# Nanobody substitutions against a bacterial toxin-antitoxin repressor

The target was a bacterial cytotoxic translational repressor of a toxin-antitoxin stability system.

Target sequence: MPAKVPPFKLQFETIFLESYSRLKPTEQKVIDKAVRRLTTNPRHPSLAIHKAKNAEGKYAEGGNDVFIAYASKSLRVTFEYGPKPGMIAFRNCGYHETCERKI

Starting nanobody, numbered sequentially along the chain: QVQLVESGGGLVQAGGSLRLSCAASGITLSNYFGAWYRQDPGKQRALVARIFWIDIAEYDDSVKGRFTISRDNAKNTVHLQMNSLKPEDTAVYYCNAFNYRNLQNYWGQGTQVTVSS

Computed backbone of the complex, before any changes:
Amino acid sequence: MPAKVPPFKLQFETIFLESYSRLKPTEQKVIDKAVRRLTTNPRHPSLAIHKAKNAEGKYAEGGNDVFIAYASKSLRVTFEYGPKPGMIAFRNCGYHETCERKI
Amino acid sequence: QVQLVESGGGLVQAGGSLRLSCAASGITLSNYFGAWYRQDPGKQRALVARIFWIDIAEYDDSVKGRFTISRDNAKNTVHLQMNSLKPEDTAVYYCNAFNYRNLQNYWGQGTQVTVSS
Repeated sequence: MPAKVPPFKLQFETIFLESYSRLKPTEQKVIDKAVRRLTTNPRHPSLAIHKAKNAEGKYAEGGNDVFIAYASKSLRVTFEYGPKPGMIAFRNCGYHETCERKI
Repeated sequence: QVQLVESGGGLVQAGGSLRLSCAASGITLSNYFGAWYRQDPGKQRALVARIFWIDIAEYDDSVKGRFTISRDNAKNTVHLQMNSLKPEDTAVYYCNAFNYRNLQNYWGQGTQVTVSS
């Protein structure tokens, strides 16, 4: 089936991919859904996106802000906008305590 | 052993179409990044199209609207539909699969695409 082209280009940090690979398949599906929502509609209410208070991002394009999105009650995705306009850089994912420890 | 086998390359006139196929064994492509790269003589391989494990695609700007990457999970294949071909599309095209668990790239042997004017 042809893949969809979302309005954002995607970048995945190595830590994100490592954390993702350690999740159970059912948890990975939850993360997948959140990533798709982020890339198509970051204003989706279920994401409950908020700015991380104690983290500094890599990219000035996103104001050096790091954001946290809910994938579920227990699972999180962290990201920033950048490095260029129209891009999302996914930083980490996983259970909220673990993910926020290595945001 | 992981193996990627490309097919579908060849000679075509400008304006024509080709469909490249990449069959994988030893891995399940739906769990990998799939991609097509091209290589011009004397240059490094350049990304043409990528499909993420979540079925989202990215394209080099020069091929947007003309090329479509897709995945067939039942056949464990990745495809590149190449329409409106131009002489500058002439290159060796490589299938690539990225294993995000061990950060390894797997490559096919390449298939020649030649577009005559």

All structures and statements about binding here come from computed predictions of the interface, not from measurement.

## CDR2 and its neighbours in CDR3

Round 1 applied Y59T/L103M to the starting nanobody. In CDR2, Tyr59 had rested on the target's Val5, while Leu103 in CDR3 had only grazed the target's Thr14. Predicted affinity was higher, and the variant became the reference. Met103 packed against the target's Leu17, Thr59 lightly touched its Lys9, and the binder's framework residue Asp61 formed a salt bridge with that lysine. Several CDR2 contacts with the target's N-terminal Ala3, Lys4 and Pro6 disappeared. The new interactions may have outweighed these losses, although neither substitution could be credited alone.

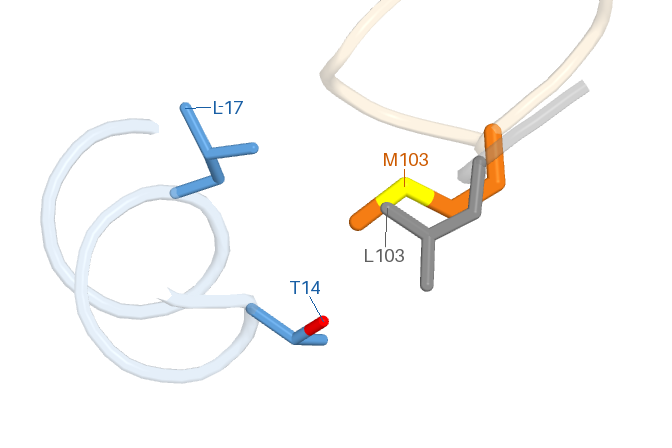
L103M beside the target's Thr14 and Leu17, with the old side chain in gray, the new one in orange and target residues in blue. Each close-up shows one of several predicted models, with close polar atoms joined by dashes; a bond that most other predictions lack is treated as absent in the text.

Round 2 introduced I54E/M103V. Ile54 in CDR2 had packed against Asp32 and Val35 in a target helix, with a backbone hydrogen bond to Arg36, and Met103 had lain on Leu17. The pair was predicted to diminish binding greatly and was discarded. No reliable bound arrangement emerged. A carboxylate beside the target's Asp32 would plausibly be repelled, and valine might be too short to reach Leu17, but the two effects were not separable.

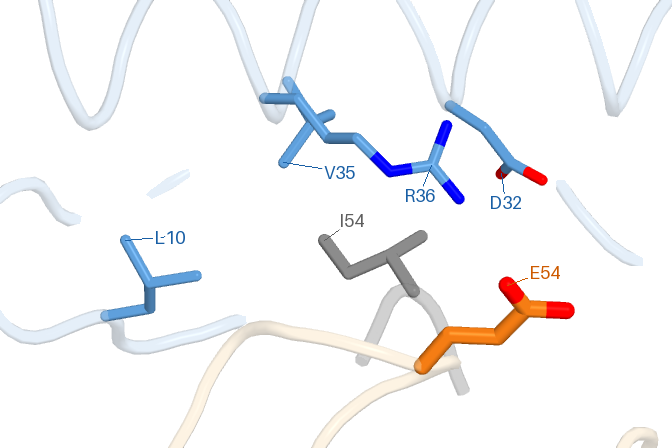
I54E, superimposed on the reference pose, near the target's Asp32, Val35 and Arg36.

In round 3, I56M replaced a CDR2 isoleucine that touched the target's Leu10, Arg36 and Thr39. Predicted affinity was lower, so Ile56 stayed. Methionine kept the contacts with Arg36 and Thr39 but lost Leu10. A flexible, unbranched chain perhaps fitted against that leucine less well than one branched close to the backbone.

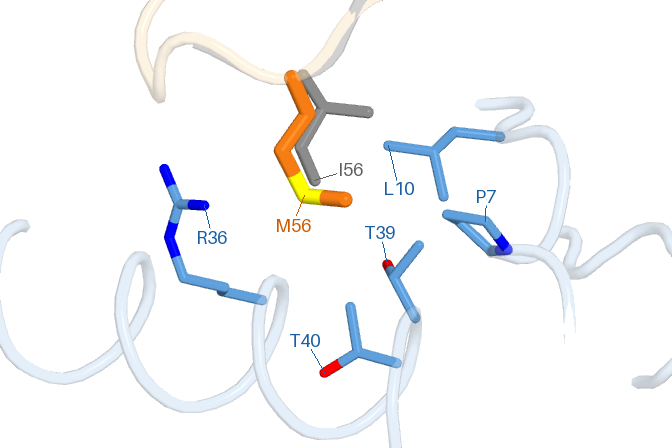
I56M among the target's Leu10, Arg36 and Thr39.

Round 4 combined F52V/W53D/E58M, all in CDR2. Phe52 had packed on the target's Leu10 and Phe12. Trp53 had contacted Phe12, Leu17 and Tyr20 and made hydrogen bonds to Tyr20 and Asp32, while Glu58 had lain against Lys9 and hydrogen-bonded to the Leu10 backbone. A steep fall in predicted affinity left the reference unchanged. The variant could not be placed on the target with confidence. Removing two aromatic side chains and bringing a negative charge near the target's Asp32 probably disrupted the largely hydrophobic patch, though the share of each substitution was unknown.

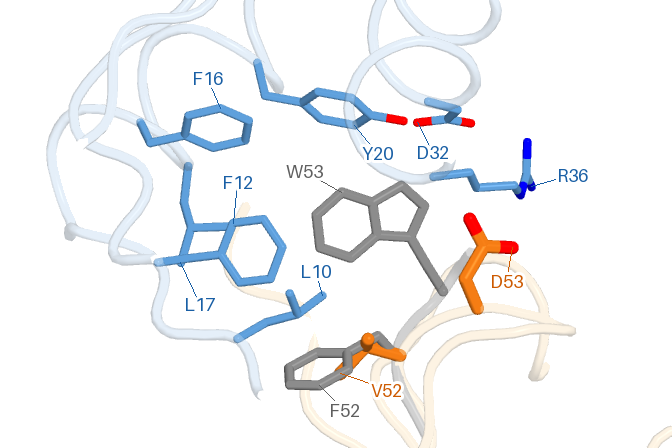
W53D and F52V, overlaid on the reference pose, with target residues including Leu10, Phe12, Tyr20 and Asp32.

Round 5 tested R101L at a CDR3 position that touched the target's Ser21. Predicted affinity was essentially unchanged, and Arg101 was retained. Leucine made the same contact, suggesting that the positive charge contributed little there.

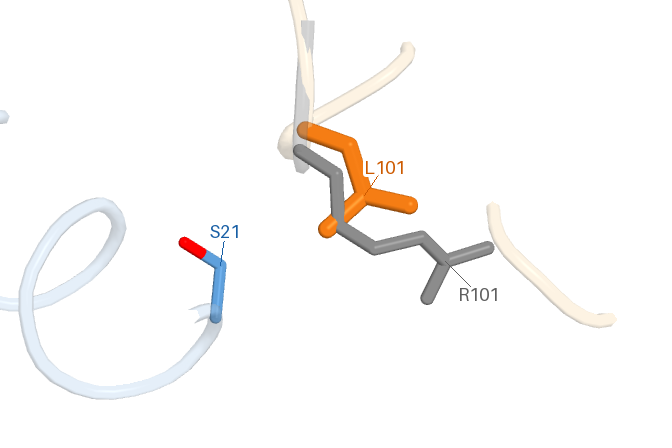
R101L next to the target's Ser21.

## CDR1 and the surface around the target's Phe12 and Leu17

The substitution in round 6 was Y32N, at a CDR1 residue with no persistent target contact. It was predicted to boost binding and was carried forward. The binder's Asn32 made no steady contact either, but the adjacent Phe33 now packed on the target's Phe12, and Tyr100 in CDR3 gained a contact with Ser21. The effect was presumably indirect, with the smaller residue perhaps letting nearby side chains settle against the target.

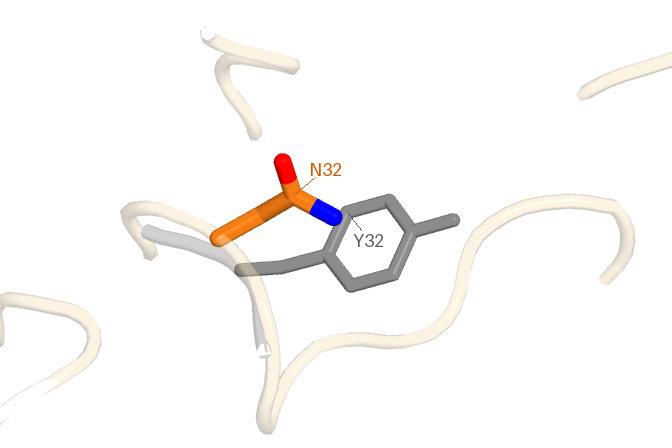
Y32N in the binder, with no target residue near enough to be drawn.

Round 7 brought F52M/W53R/I56F into CDR2. Phe52 had contacted the target's Leu10 and Phe12, and Ile56 its Leu10, Arg36 and Thr39. Trp53 had spanned Phe12, Phe16, Leu17 and Tyr20 while hydrogen-bonding to Tyr20 and Asp32. Predicted affinity was far lower, and the variant was set aside. Its position on the target was uncertain. Arginine can donate hydrogen bonds but probably could not replace the broad nonpolar face of tryptophan, and the other two substitutions may also have disturbed the fit.

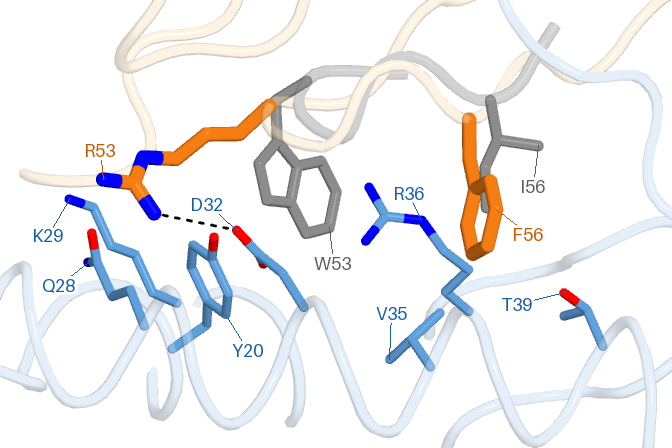
W53R and I56F with target residues including Tyr20, Asp32, Arg36 and Thr39.

In round 8, Y100L altered the CDR3 residue lying across the target's helical Leu17, Tyr20 and Ser21. The prediction was for stronger binding, making this the new reference. Leu100 kept Leu17 and Tyr20 but no longer reached Ser21, and the binder's Ile56 lost its contact with Arg36. These losses did not explain the gain, although a compact aliphatic side chain may have suited the surface better than a phenol ring.

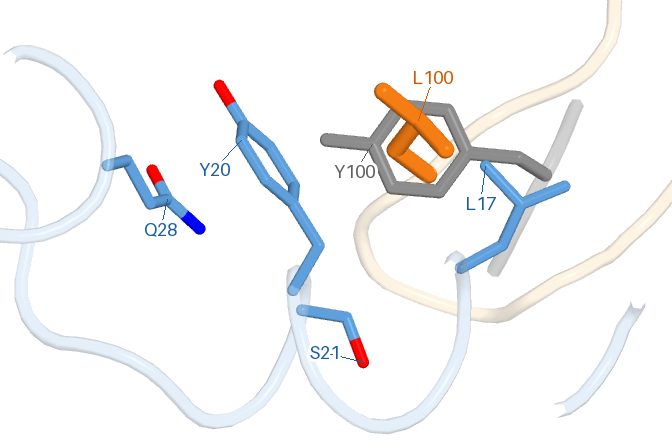
Y100L facing the target's Leu17, Tyr20, Ser21 and Gln28.

Round 9 made the substitutions N31K/E58N/L100I. Asn31 in CDR1 had no lasting target contact, Glu58 touched the target's Lys9 and hydrogen-bonded to the Leu10 backbone, and Leu100 lay on Leu17 and Tyr20. Together they were predicted to boost binding, and all three entered the reference. Lys31 also made no steady contact, while Asn58 and Ile100 preserved those of their predecessors. Elsewhere, Ile56 regained the target's Arg36 and Met103 added Thr14. A subtly better fit may have been responsible, but no single substitution was isolated. Position 58 evidently did not need a negative charge to keep its contacts.

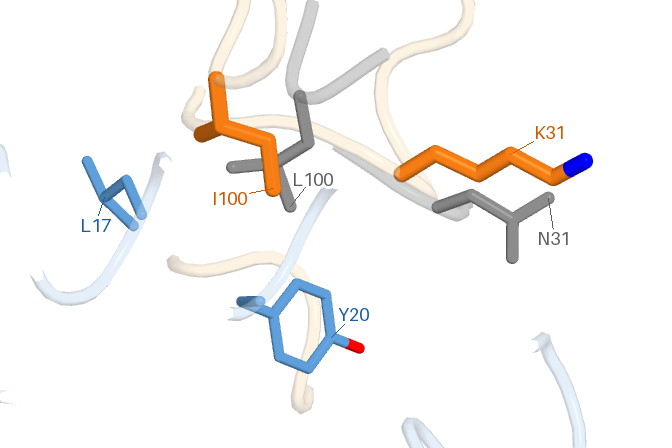
L100I and N31K, drawn with the target's Leu17 and Tyr20.

Round 10 paired two CDR2 substitutions, W53S/N58H. Trp53 had covered the target's Phe12, Leu17 and Tyr20, with hydrogen bonds to Tyr20 and Asp32, and Asn58 had engaged Lys9 and the Leu10 backbone. Binding was predicted to be much weaker, so neither was kept. The modelling gave no dependable complex. Serine would probably leave most of the tryptophan's space empty, though histidine might have added to the loss.

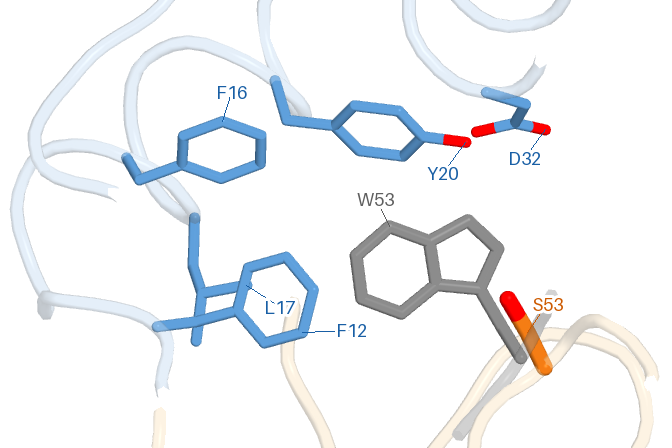
W53S, superimposed on the reference pose, among the target's Phe12, Phe16, Leu17, Tyr20 and Asp32.

With I100G, round 11 removed the CDR3 side chain that packed on the target's Leu17 and Tyr20. Predicted affinity dropped sharply, and Ile100 remained. Glycine only brushed Leu17 and lost Tyr20. Since tyrosine, leucine and isoleucine had all reached both residues, the position appeared to need nonpolar bulk, and glycine may also have loosened the loop.

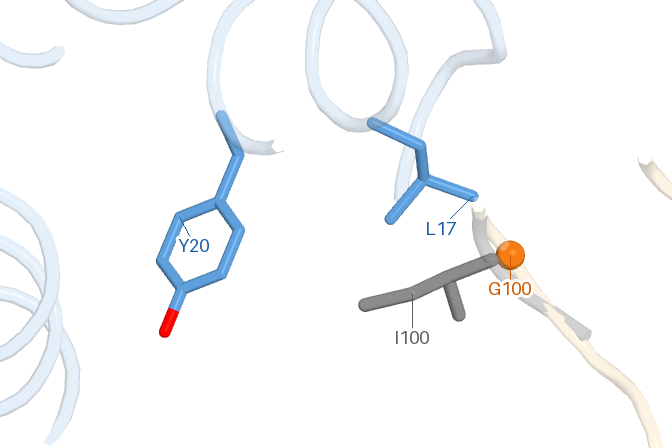
I100G opposite the target's Leu17 and Tyr20.

## CDR2 between the target's strand and helices

Round 12 examined I56T, where isoleucine bridged Leu10 in the target's strand and Arg36 and Thr39 in a helix. There was no appreciable shift in predicted affinity, and the reference stood. Thr56 touched only Leu10. Methionine had shown the opposite contact pattern and lower predicted affinity, which suggested that Leu10 was the more important partner.

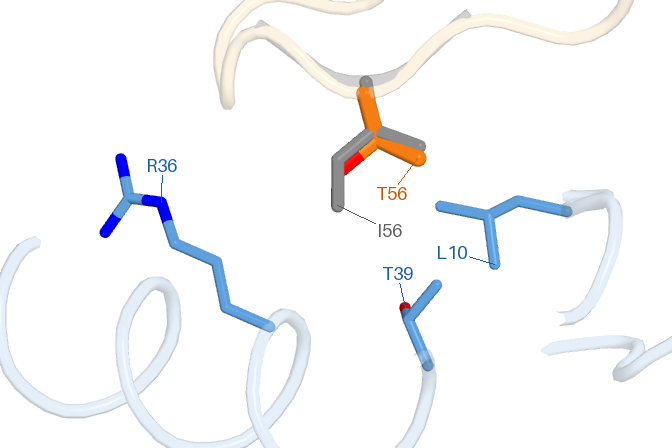
I56T with the target's Leu10, Arg36 and Thr39.

Round 13 comprised I54R/N58Y. Ile54 had packed on the target's Asp32 and Val35 and bonded through its backbone to Arg36, while Asn58 had contacted Lys9 and the Leu10 backbone. The combination was predicted to diminish binding severely and was dropped. No binding mode could be assigned with confidence. Although arginine might pair with the target's Asp32, it would also bring a long, charged group near Val35 and Arg36. This possible mismatch could not be distinguished from the effect of a bulky Tyr58.

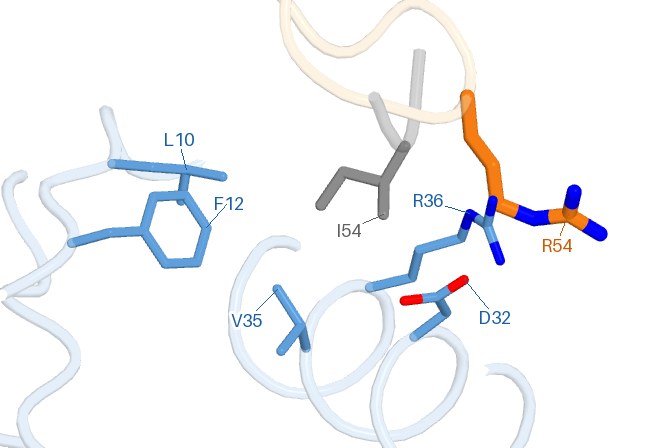
I54R, overlaid on the reference pose, near the target's Asp32, Val35 and Arg36.

In round 14, I56V shortened the isoleucine contacting the target's Leu10, Arg36 and Thr39 by one carbon. Predicted affinity stayed about level, and the substitution was not adopted. Like threonine, valine retained only Leu10. Both share isoleucine's branching at the beta carbon, so that shape seemed to matter more than reaching the helix.

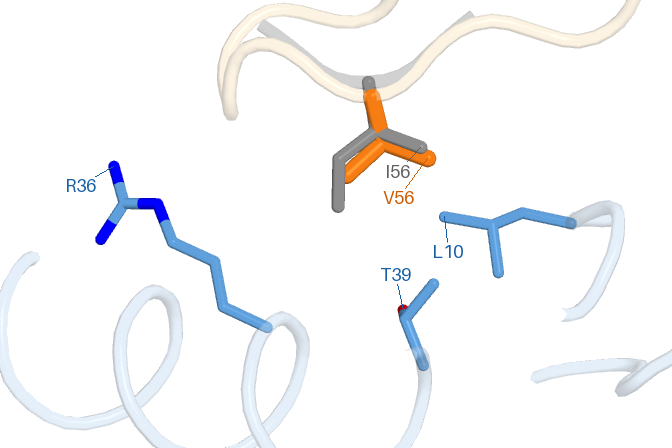
I56V beside the target's Leu10, Arg36 and Thr39.

Round 15 tested W53T, replacing the residue that packed on the target's Phe12, Leu17 and Tyr20 and hydrogen-bonded to Tyr20 and Asp32. The result was far lower predicted affinity, and the tryptophan was kept. Thr53 held no stable contact with the target. This single substitution supported the inference that the large indole, offering both a nonpolar face and a hydrogen-bond donor, anchored the interface. It also agreed with the outcomes of the combinations containing aspartate, arginine or serine here.

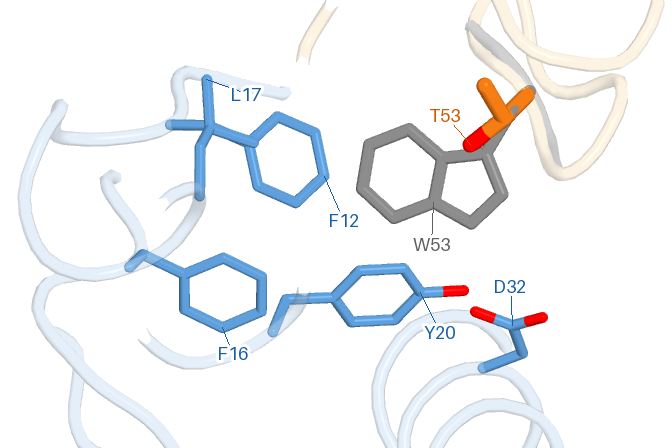
W53T surrounded by the target's Phe12, Phe16, Leu17, Tyr20 and Asp32.

Round 16 introduced I54N at the residue that lay against the target's Asp32 and Val35 and made a backbone hydrogen bond to Arg36. This was predicted to diminish binding greatly, so the reference was retained. Asn54 preserved the hydrogen bond but lost both packing contacts, and the binder's Ile100 lost the target's Leu17. Nonpolar packing at position 54 therefore seemed necessary, consistent with the earlier variants carrying glutamate or arginine.

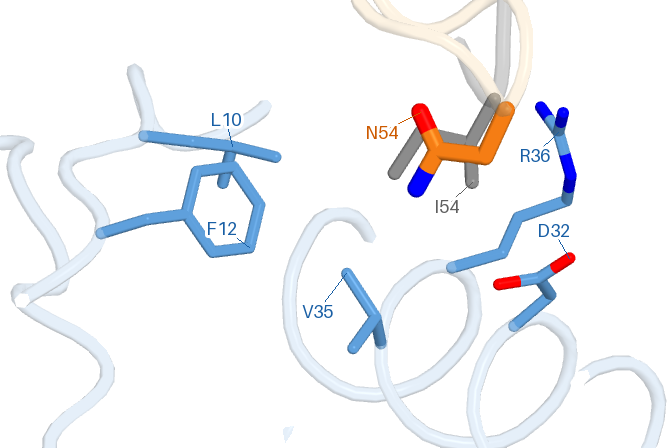
I54N near the target's Leu10, Phe12, Asp32, Val35 and Arg36.

## The interface as a whole

The best design was the reference established in round 9, which differed from the start by N31K/Y32N/E58N/Y59T/Y100I/L103M. Its interface was modelled with confidence, and its predicted affinity was far higher than that of the starting nanobody.

Sequence of this design: QVQLVESGGGLVQAGGSLRLSCAASGITLSKNFGAWYRQDPGKQRALVARIFWIDIANTDDSVKGRFTISRDNAKNTVHLQMNSLKPEDTAVYYCNAFNIRNMQNYWGQGTQVTVSS

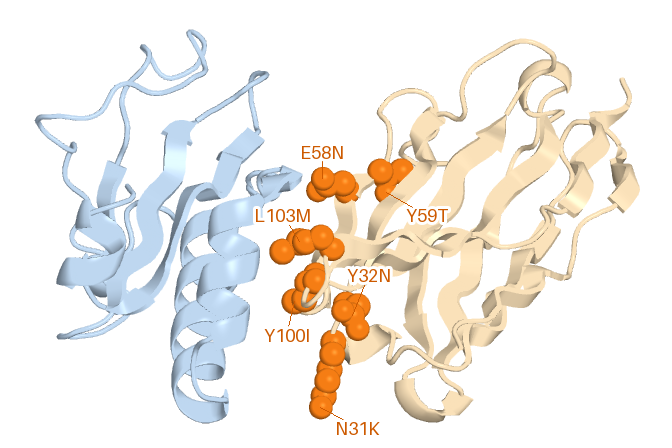
The whole complex, with the target in pale blue, the binder in pale orange and side chains differing from the start as orange spheres.

The predictions favored a binder that covered the target's nonpolar surface around Leu10, Phe12, Leu17, Tyr20 and Val35. The clearest preferences were for tryptophan at binder position 53, a nonpolar isoleucine at 54, and an aliphatic side chain such as isoleucine or leucine at 100. Phe33, Phe52 and Met103 extended this packing, although none was substituted on its own. Position 56 accepted isoleucine, valine or threonine, each of which reached the target's Leu10.

Around this core, the favored design met the target's strand with polar groups: Asn58 hydrogen-bonded to the Leu10 backbone, Thr59 made a backbone hydrogen bond with Lys9, and Asp61 formed a salt bridge with that lysine. Asparagine was preferred to tyrosine at binder position 32, apparently indirectly, while position 101 accepted arginine or leucine. The predictions argued against replacing Trp53 with small or charged residues, making position 54 polar or charged, placing methionine at 56, or removing the side chain at 100.